The site on this Burkholderiaceae thioesterase poses a mixed chemical problem. A strand edge offers backbone hydrogen bonds, while the helix and loops beside it intermingle nonpolar and charged side chains. A binder has to cover the greasy surface without leaving buried polar groups unpaired.

Target sequence: MSEIRGFDVGPSEWLLSESPFVVRRRVKWGECDPAGVVYTVNFSEYVISIVNRFYSYLLGSPSETAKDRNGFGTPVKALSFVFNRSLRPDECFDVSVAVGDVRERSFDLSMEATTKDGESVFSAKLSPICIERRERRSIPIPPKFRERLLEVASCRAVANTHAGD

Starting minibinder, 72 residues: GDDEIIQRFFNRALAAGEPLSITVRLPEDDYDEDSDDLSGVTVESSQDSPEGKRALQLFARWLIRFRRKDFN

Modelled complex:
């Protein structure tokens, strides 16, 4: 009978819900400055890590493998943040990911980070653009990827979570 | 270093009790993502002090370098 070691040691980031897409993350001390406040640059790393997890969900396999297999990339053309408060070591926060506008070659993602008590930490908006990787030229969003983006966009009304604390 | 400049600005802005908004826009599709040059990059902030301007430029360079991890 196997021990529970591999699943007892939780990662610092894990999926709570697929619809709505919500990821929980726990702040590690190594992500904080000497005063115990998260380094600003790490907010951008949180966003990218969670977006990559979202892409893996949409594509059904690890995001970089799936994008390589399908011959496209999704570099970000615009990124905005609204920071409302910082985070301290061992704080947990939840980040929701929603799909906004879906255009011919680009799309919008919005992210909302809240503490377990519902206090807003930050929000972010990303505007990725689809490119062909070899020559790095923009391309129309691949049809199956577009379909998944639109499915998530149409389902945002069910963002009510029933997870208890 | 650069991280300290960014961090001091961020911490001071949030200590004032007001949200800090930052928007970074990259130029059109033919932008060279391998360049550290910020030509054509737009950085906007809800706070536009001279001290904040330097911190925002450093933060934008961090984001550009971080995108290179996408291996495109």

All structures and binding outcomes here come from prediction, and none has been measured.

In the starting model, binder residues L20, I22, V24 and L26 pair through their backbones with the target strand from F83 to K77. The binder's first helix sets Q7 and N11 against target D33, and F10 against target T40 and F83. Its second helix lies across target V41, E45, I48 and L79. Each design is made from the best design so far and compared with it.

## Design 1: E28V

Modelling E28V suggests unchanged binding to the target. The binder's loop glutamate only grazes target K77, and valine finds no lasting partner. Binder Y31 picks up a hydrogen bond and packing with target R136, to no evident benefit. The starting design stays.

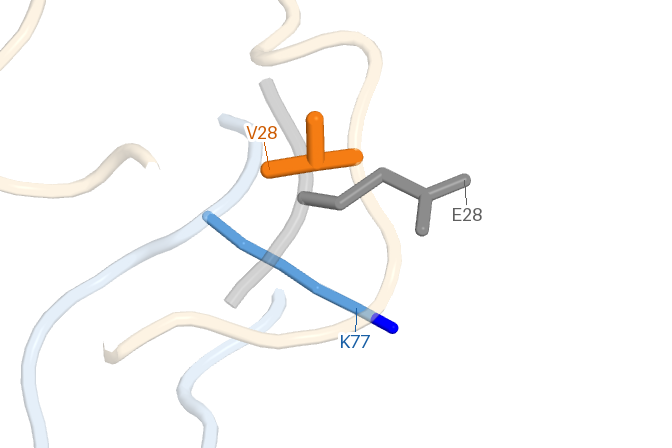
E28V beside target K77, with the old side chain in gray, the new one in orange and the target's residues in blue. In every panel, a dashed line is a polar contact in that particular model; the text goes by what most predictions agree on, which may be fewer bonds.

## Design 2: L63M

Between the best design so far and the L63M variant, neither is predicted to be the better binder. Leucine and methionine both rest against target L79 from the second helix, so either nonpolar side chain seems to serve. Leucine is retained.

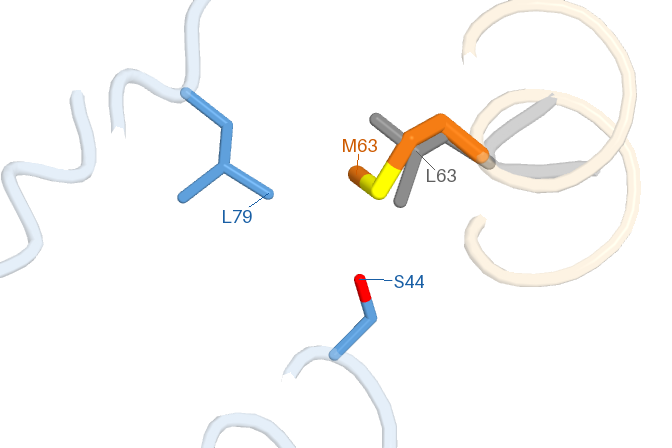
L63M with target S44 and L79.

## Design 3: L14S

According to the prediction, L14S makes the binder no better or worse at holding the target. Leucine, on the first helix, lies along target F83 through S86, whereas serine hydrogen-bonds to the S86 backbone. That bond, with new second-helix contacts to target F81 and F83, may offset the lost packing. The mutation is not kept.

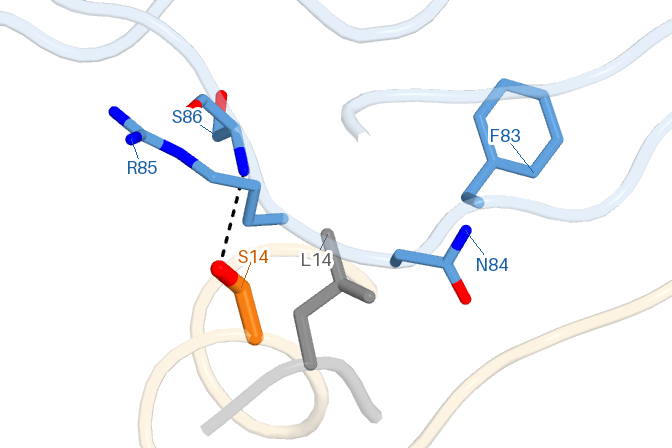
L14S beside target F83, N84, R85 and S86.

## Design 4: S21K

For S21K, predicted binding is steady. Serine on the binder's strand hardly reaches target F81 and V82, while the longer lysine leans on V82. The added contact brings no clear advantage, and serine stays.

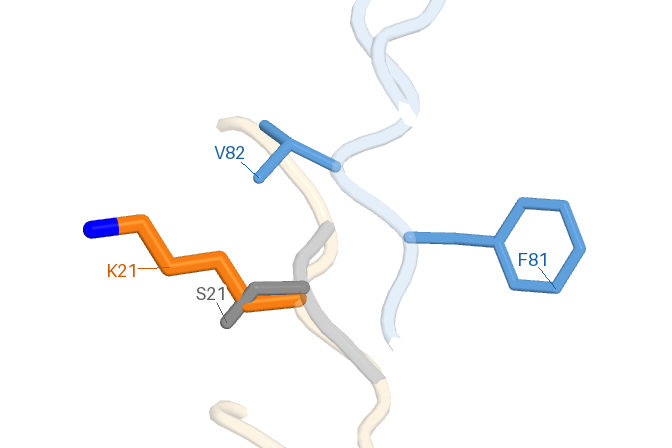
S21K with target F81 and V82.

## Design 5: E28Q

The E28Q variant is expected to bind about as tightly as the best design so far. Glutamine skims target K77 just as glutamate does, which suggests that the negative charge contributes little here. The starting design still stands.

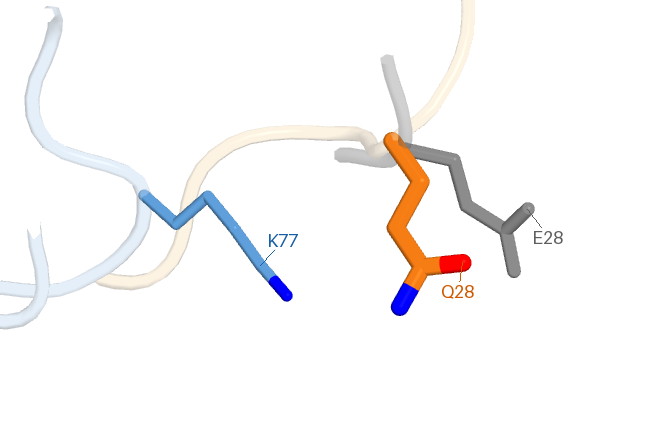
E28Q near target K77.

## Design 6: D3L

The D3L mutation greatly boosts predicted affinity. Aspartate, near the start of the first helix, has no stable contact with the target, but leucine settles against target V41. Binder N11, F59 and L63 also gain packing on target V37, F83 and F81, respectively. Covering the valine with a nonpolar partner plausibly helps seat both helices. D3L is carried forward.

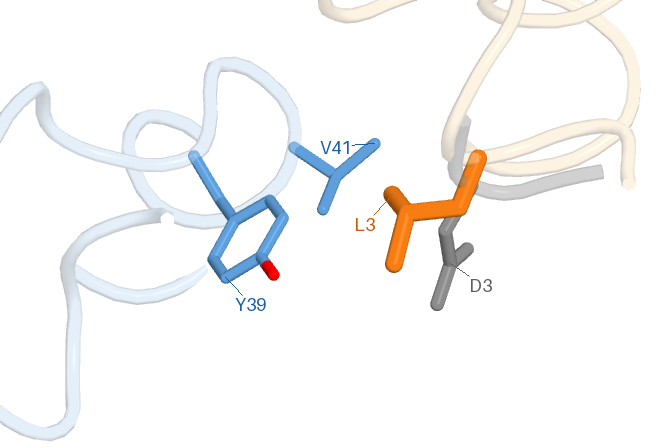
D3L with target Y39 and V41.

## Design 7: F71M

Modelling F71M suggests poorer binding. Phenylalanine in the binder's tail sits among target I48, V76 and L126. Methionine leaves that hydrophobic patch and only brushes target P75, I131, R133 and R136, and some packing from both helices disappears. The tail appears to lose an anchor, so F71 stays.

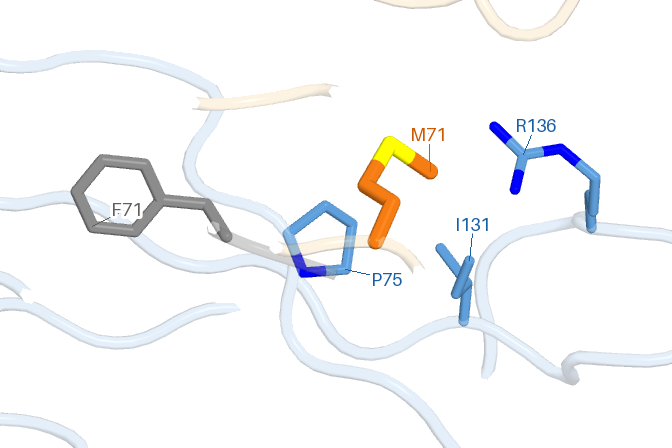
F71M with target P75, I131 and R136, the old binder overlaid on the new pose.

## Design 8: L14D and R25K

Of the two, the best design so far and the L14D/R25K variant, the former is predicted to bind far better. Binder D14 trades leucine's packing for a hydrogen bond to the target S86 backbone. Binder K25 rests on target A78, which arginine scarcely reaches, and contacts with target V37 and L126 are lost elsewhere.

Serine makes the same trade at position 14 harmlessly, so the cost of stripping water from a charged aspartate is a reasonable suspect. Neither mutation is tested alone, however, and both are dropped.

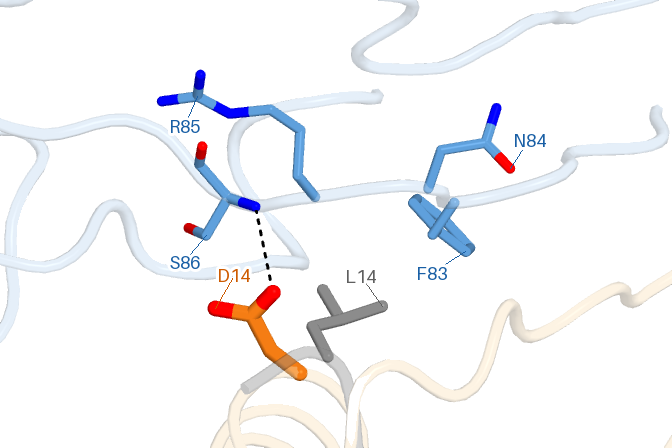
L14D beside target F83, N84, R85 and S86.

## Design 9: Y31F

According to the prediction, Y31F makes the binder worse at holding the target. The loop tyrosine lightly touches target R136, while phenylalanine lies against target I129 and I131. This apparent gain in packing does not explain the result. Tyrosine is retained.

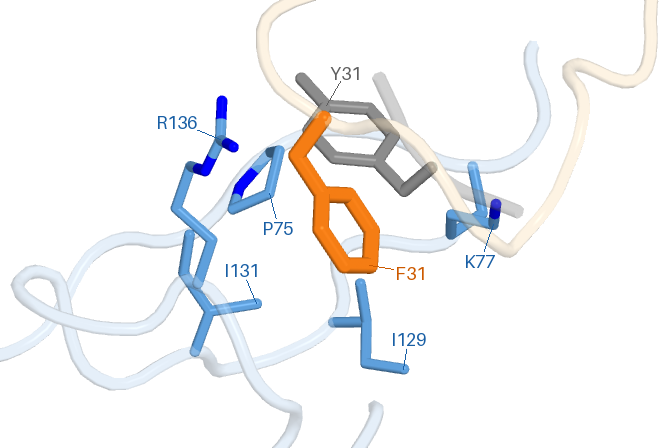
Y31F among target P75, K77, I129, I131 and R136.

## Design 10: D70K

For D70K, computed binding holds steady. Aspartate at the end of the second helix sits close to the like charge of target E45. Lysine removes that pairing and keeps the contact with target I48, but the relief seems too small to matter here. The mutation is not adopted.

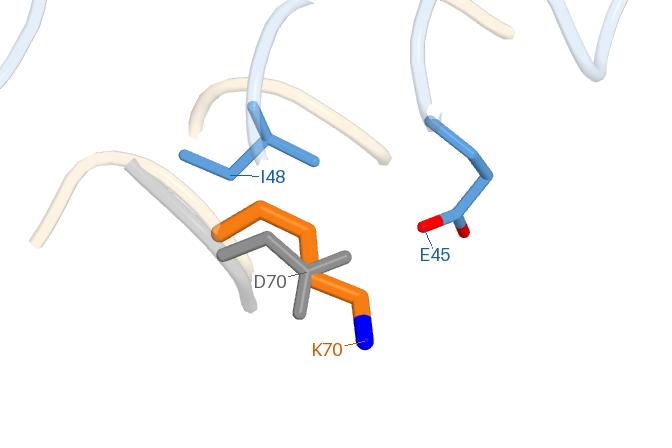
D70K with target E45 and I48.

## Design 11: E28K

Taken alone, E28K may well leave binding as tight as before, going by the model. Lysine gives up the faint contact with target K77 and finds no other. With valine, glutamine and lysine all tolerated, binder position 28 looks indifferent to charge. Glutamate stays.

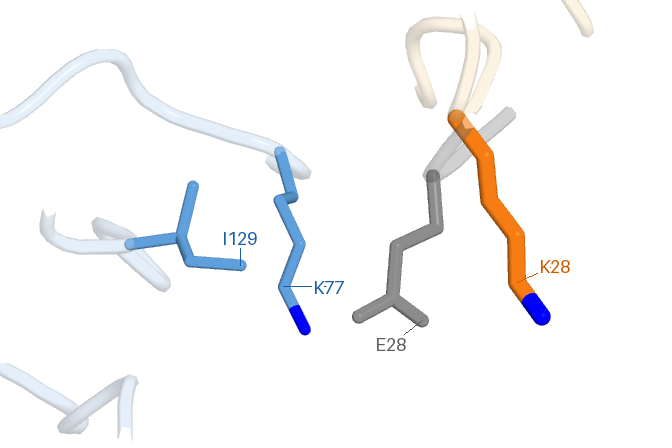
E28K near target K77 and I129.

## Design 12: Q7M and F59E

Together, Q7M and F59E compromise predicted affinity. Binder Q7 hydrogen-bonds to target D33 and T40 and to the backbone of V38 and T40, whereas methionine only packs along target V37 to Y39. Binder E59 gains a hydrogen bond to target T40 but loses phenylalanine's contact with F83, and puts a charge beside V41. Either the broken polar network or the misplaced carboxylate could be responsible. Neither mutation is kept.

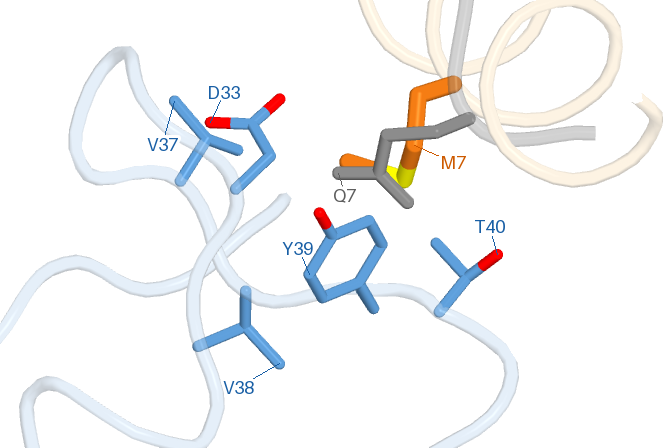
Q7M with target D33, V37, V38, Y39 and T40.

## Design 13: V24G

Modelling V24G points to poorer binding. The backbone hydrogen bond to target L79 survives, and contacts shift around binder K69 and D70 without clearly explaining the loss. Valine favors an extended strand, so flexible glycine may make the pairing costlier to form. Valine stays.

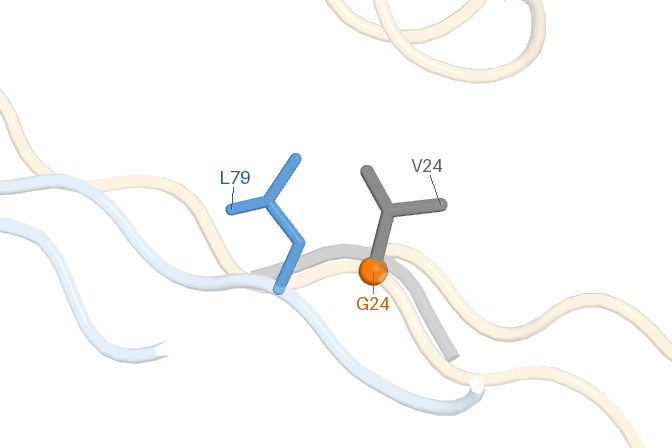
V24G beside target L79.

## Design 14: E33S

Neither the E33S variant nor the best design so far comes out ahead in predicted binding. Binder E33 forms a salt bridge with target R136, which serine gives up, while binder D32 moves against that arginine. The bridge seems dispensable, perhaps because water competes well for loop charges. The mutation is not kept.

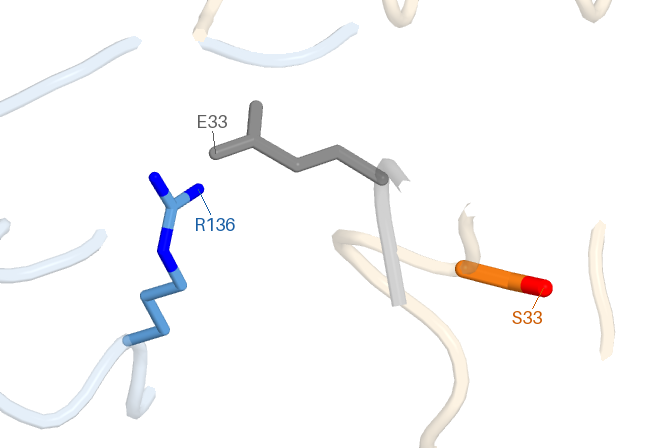
E33S near target R136.

## Design 15: Y31I and F71Y

In the prediction, Y31I with F71Y makes the binder worse at holding the target. Isoleucine loses the light touch on target R136. Binder Y71 leaves target I48, V76 and L126 for P75, I131 and R136, much as methionine does in design 7. Its hydroxyl may suit the hydrophobic patch poorly, though the two mutations' effects cannot be separated. Both are dropped.

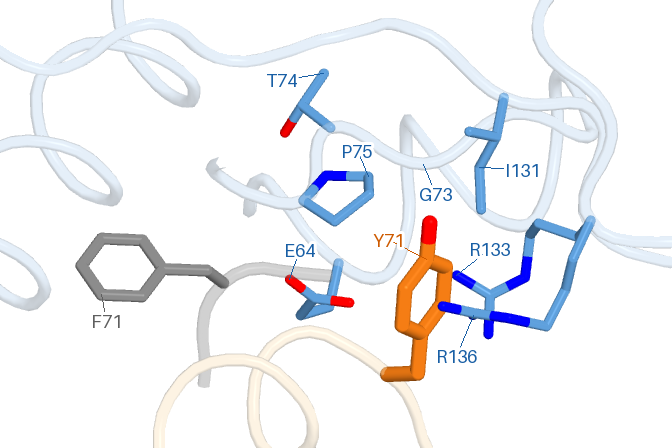
F71Y near target P75, I131, R133 and R136, with the old binder superposed on the new pose.

## Design 16: R67M

For R67M, predicted binding is higher. Arginine on the second helix packs only against target V76. Methionine reaches target A78 and L79 as well, and its backbone hydrogen-bonds with that of V76. An uncharged, flexible side chain probably suits this nonpolar stretch better. Binder D70 also moves away from target E45, and binder Y31 gains contact with target I131. R67M joins D3L in the best design so far.

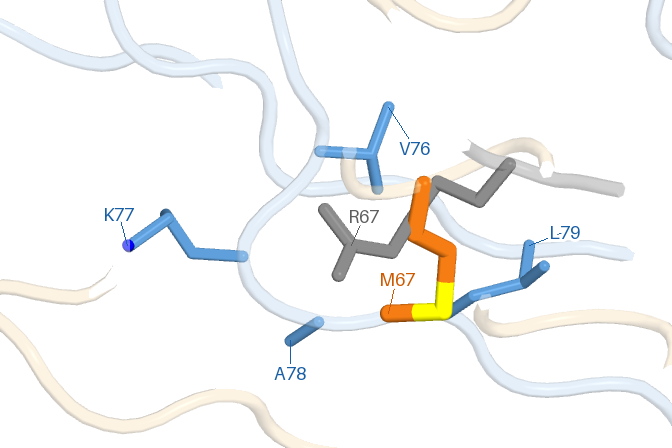
R67M with target V76, K77, A78 and L79.

## Design 17: Q7H and F10M

The Q7H/F10M variant is expected to bind about as tightly as the best design so far. Histidine keeps hydrogen bonds to target D33 and the T40 backbone, and methionine covers target T40 and F83 as phenylalanine does. Each seems to preserve enough of the original chemistry, even though binder N11 loses its bond to target D33. The pair is not adopted.

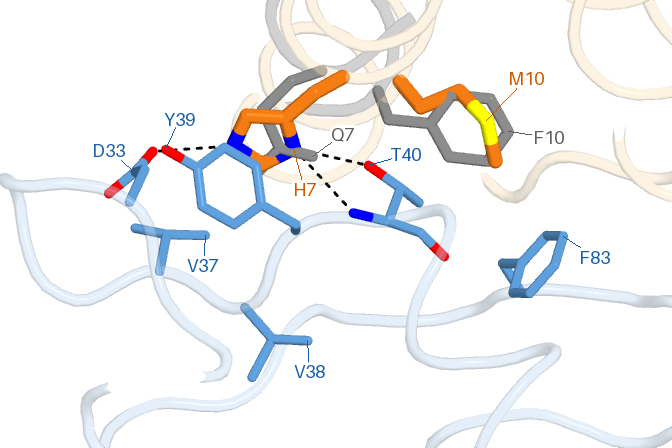
Q7H and F10M with target D33, V37, V38, Y39, T40 and F83.

## Design 18: D70K and F71M

Together, D70K and F71M boost predicted affinity. In the design carrying M67, binder D70 forms salt bridges with target K67 and R133 but lies near the like charge of E64. Lysine instead pairs with target E45 and leans on I48. Binder M71 covers less than phenylalanine, giving up target V47, V51 and L126, yet stays on I48, V76 and L79 and makes a backbone hydrogen bond with V76.

Before R67M, D70K alone is neutral and F71M alone is harmful. The gain may therefore depend on the pairing, on nearby M67, or on both. The two mutations are carried forward.

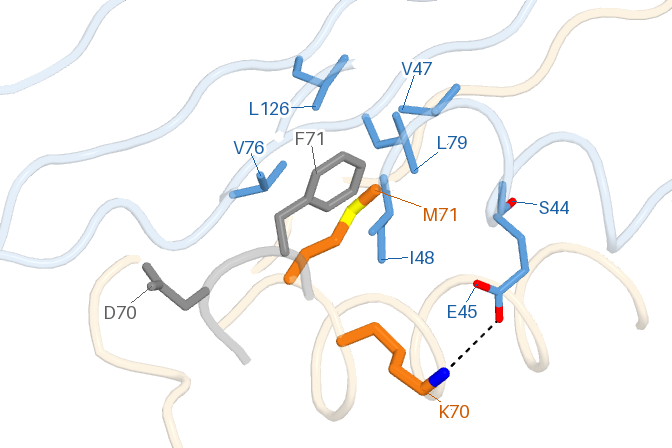
D70K and F71M among target E45, V47, I48, V76, L79 and L126.

## Design 19: D30G

Modelling D30G suggests weaker binding. The backbone of binder D30 hydrogen-bonds to target K77, whereas glycine holds no steady contact. Binder Y31 also comes off target R136, and binder L3 off target V41. Glycine could in principle make the same bond, so a looser loop is a plausible cause. Aspartate stays.

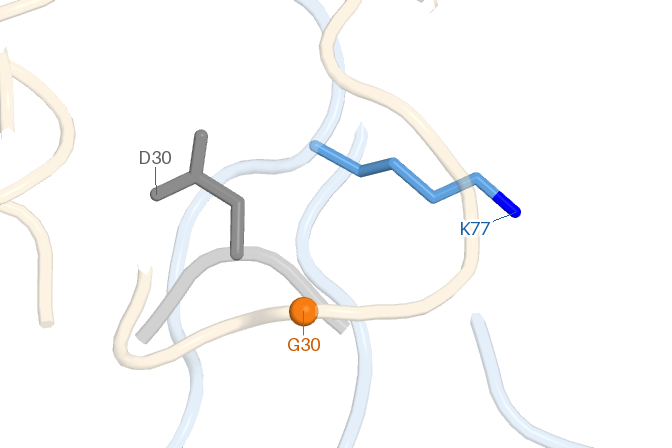
D30G beside target K77.

## What this target wants

The best design overall is design 18, which carries D3L, R67M, D70K and M71 in place of F71. It is predicted to bind far better than the start, with a confidently modelled interface.

Final sequence: GDLEIIQRFFNRALAAGEPLSITVRLPEDDYDEDSDDLSGVTVESSQDSPEGKRALQLFARWLIRFMRKKMN

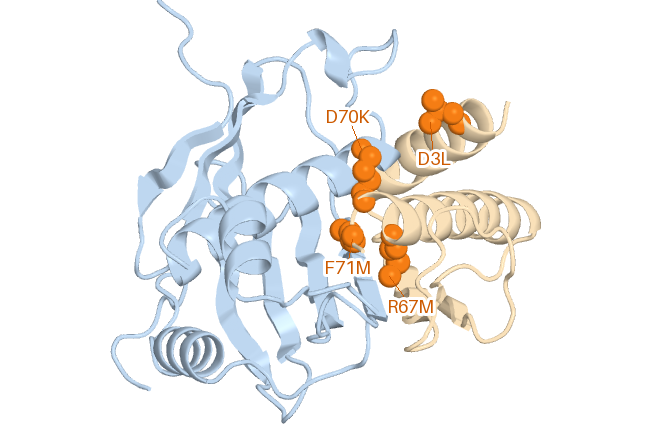
The whole final complex, with the target in pale blue, the binder in pale orange and the side chains that differ from the start as orange spheres.

The predictions favor a binder strand, positions 20 to 26, paired with target K77 to F83 and flanked by nonpolar helix faces. The clearest single gains come from leucine at binder position 3, against target V41, and methionine at 67, against target V76, A78 and L79. Binder F10, F59, W62, L63 and F66 complete that surface. Position 71 does best with a nonpolar side chain that stays on target I48 and V76: phenylalanine, or methionine when accompanied by binder M67 and K70.

The favored polar residues have definite partners: a hydrogen-bonding side chain at binder position 7 for target D33 and T40, and lysine at 70 where it can reach target E45. Tyrosine is preferred at 31, while binder positions 21, 28 and 33 tolerate the mutations tried.

The models argue against glycine at binder positions 24 and 30, and against tail mutations that pull position 71 off its hydrophobic patch. Acidic residues at 14 and 59 and methionine at 7 also look risky, though that evidence comes only from paired mutations.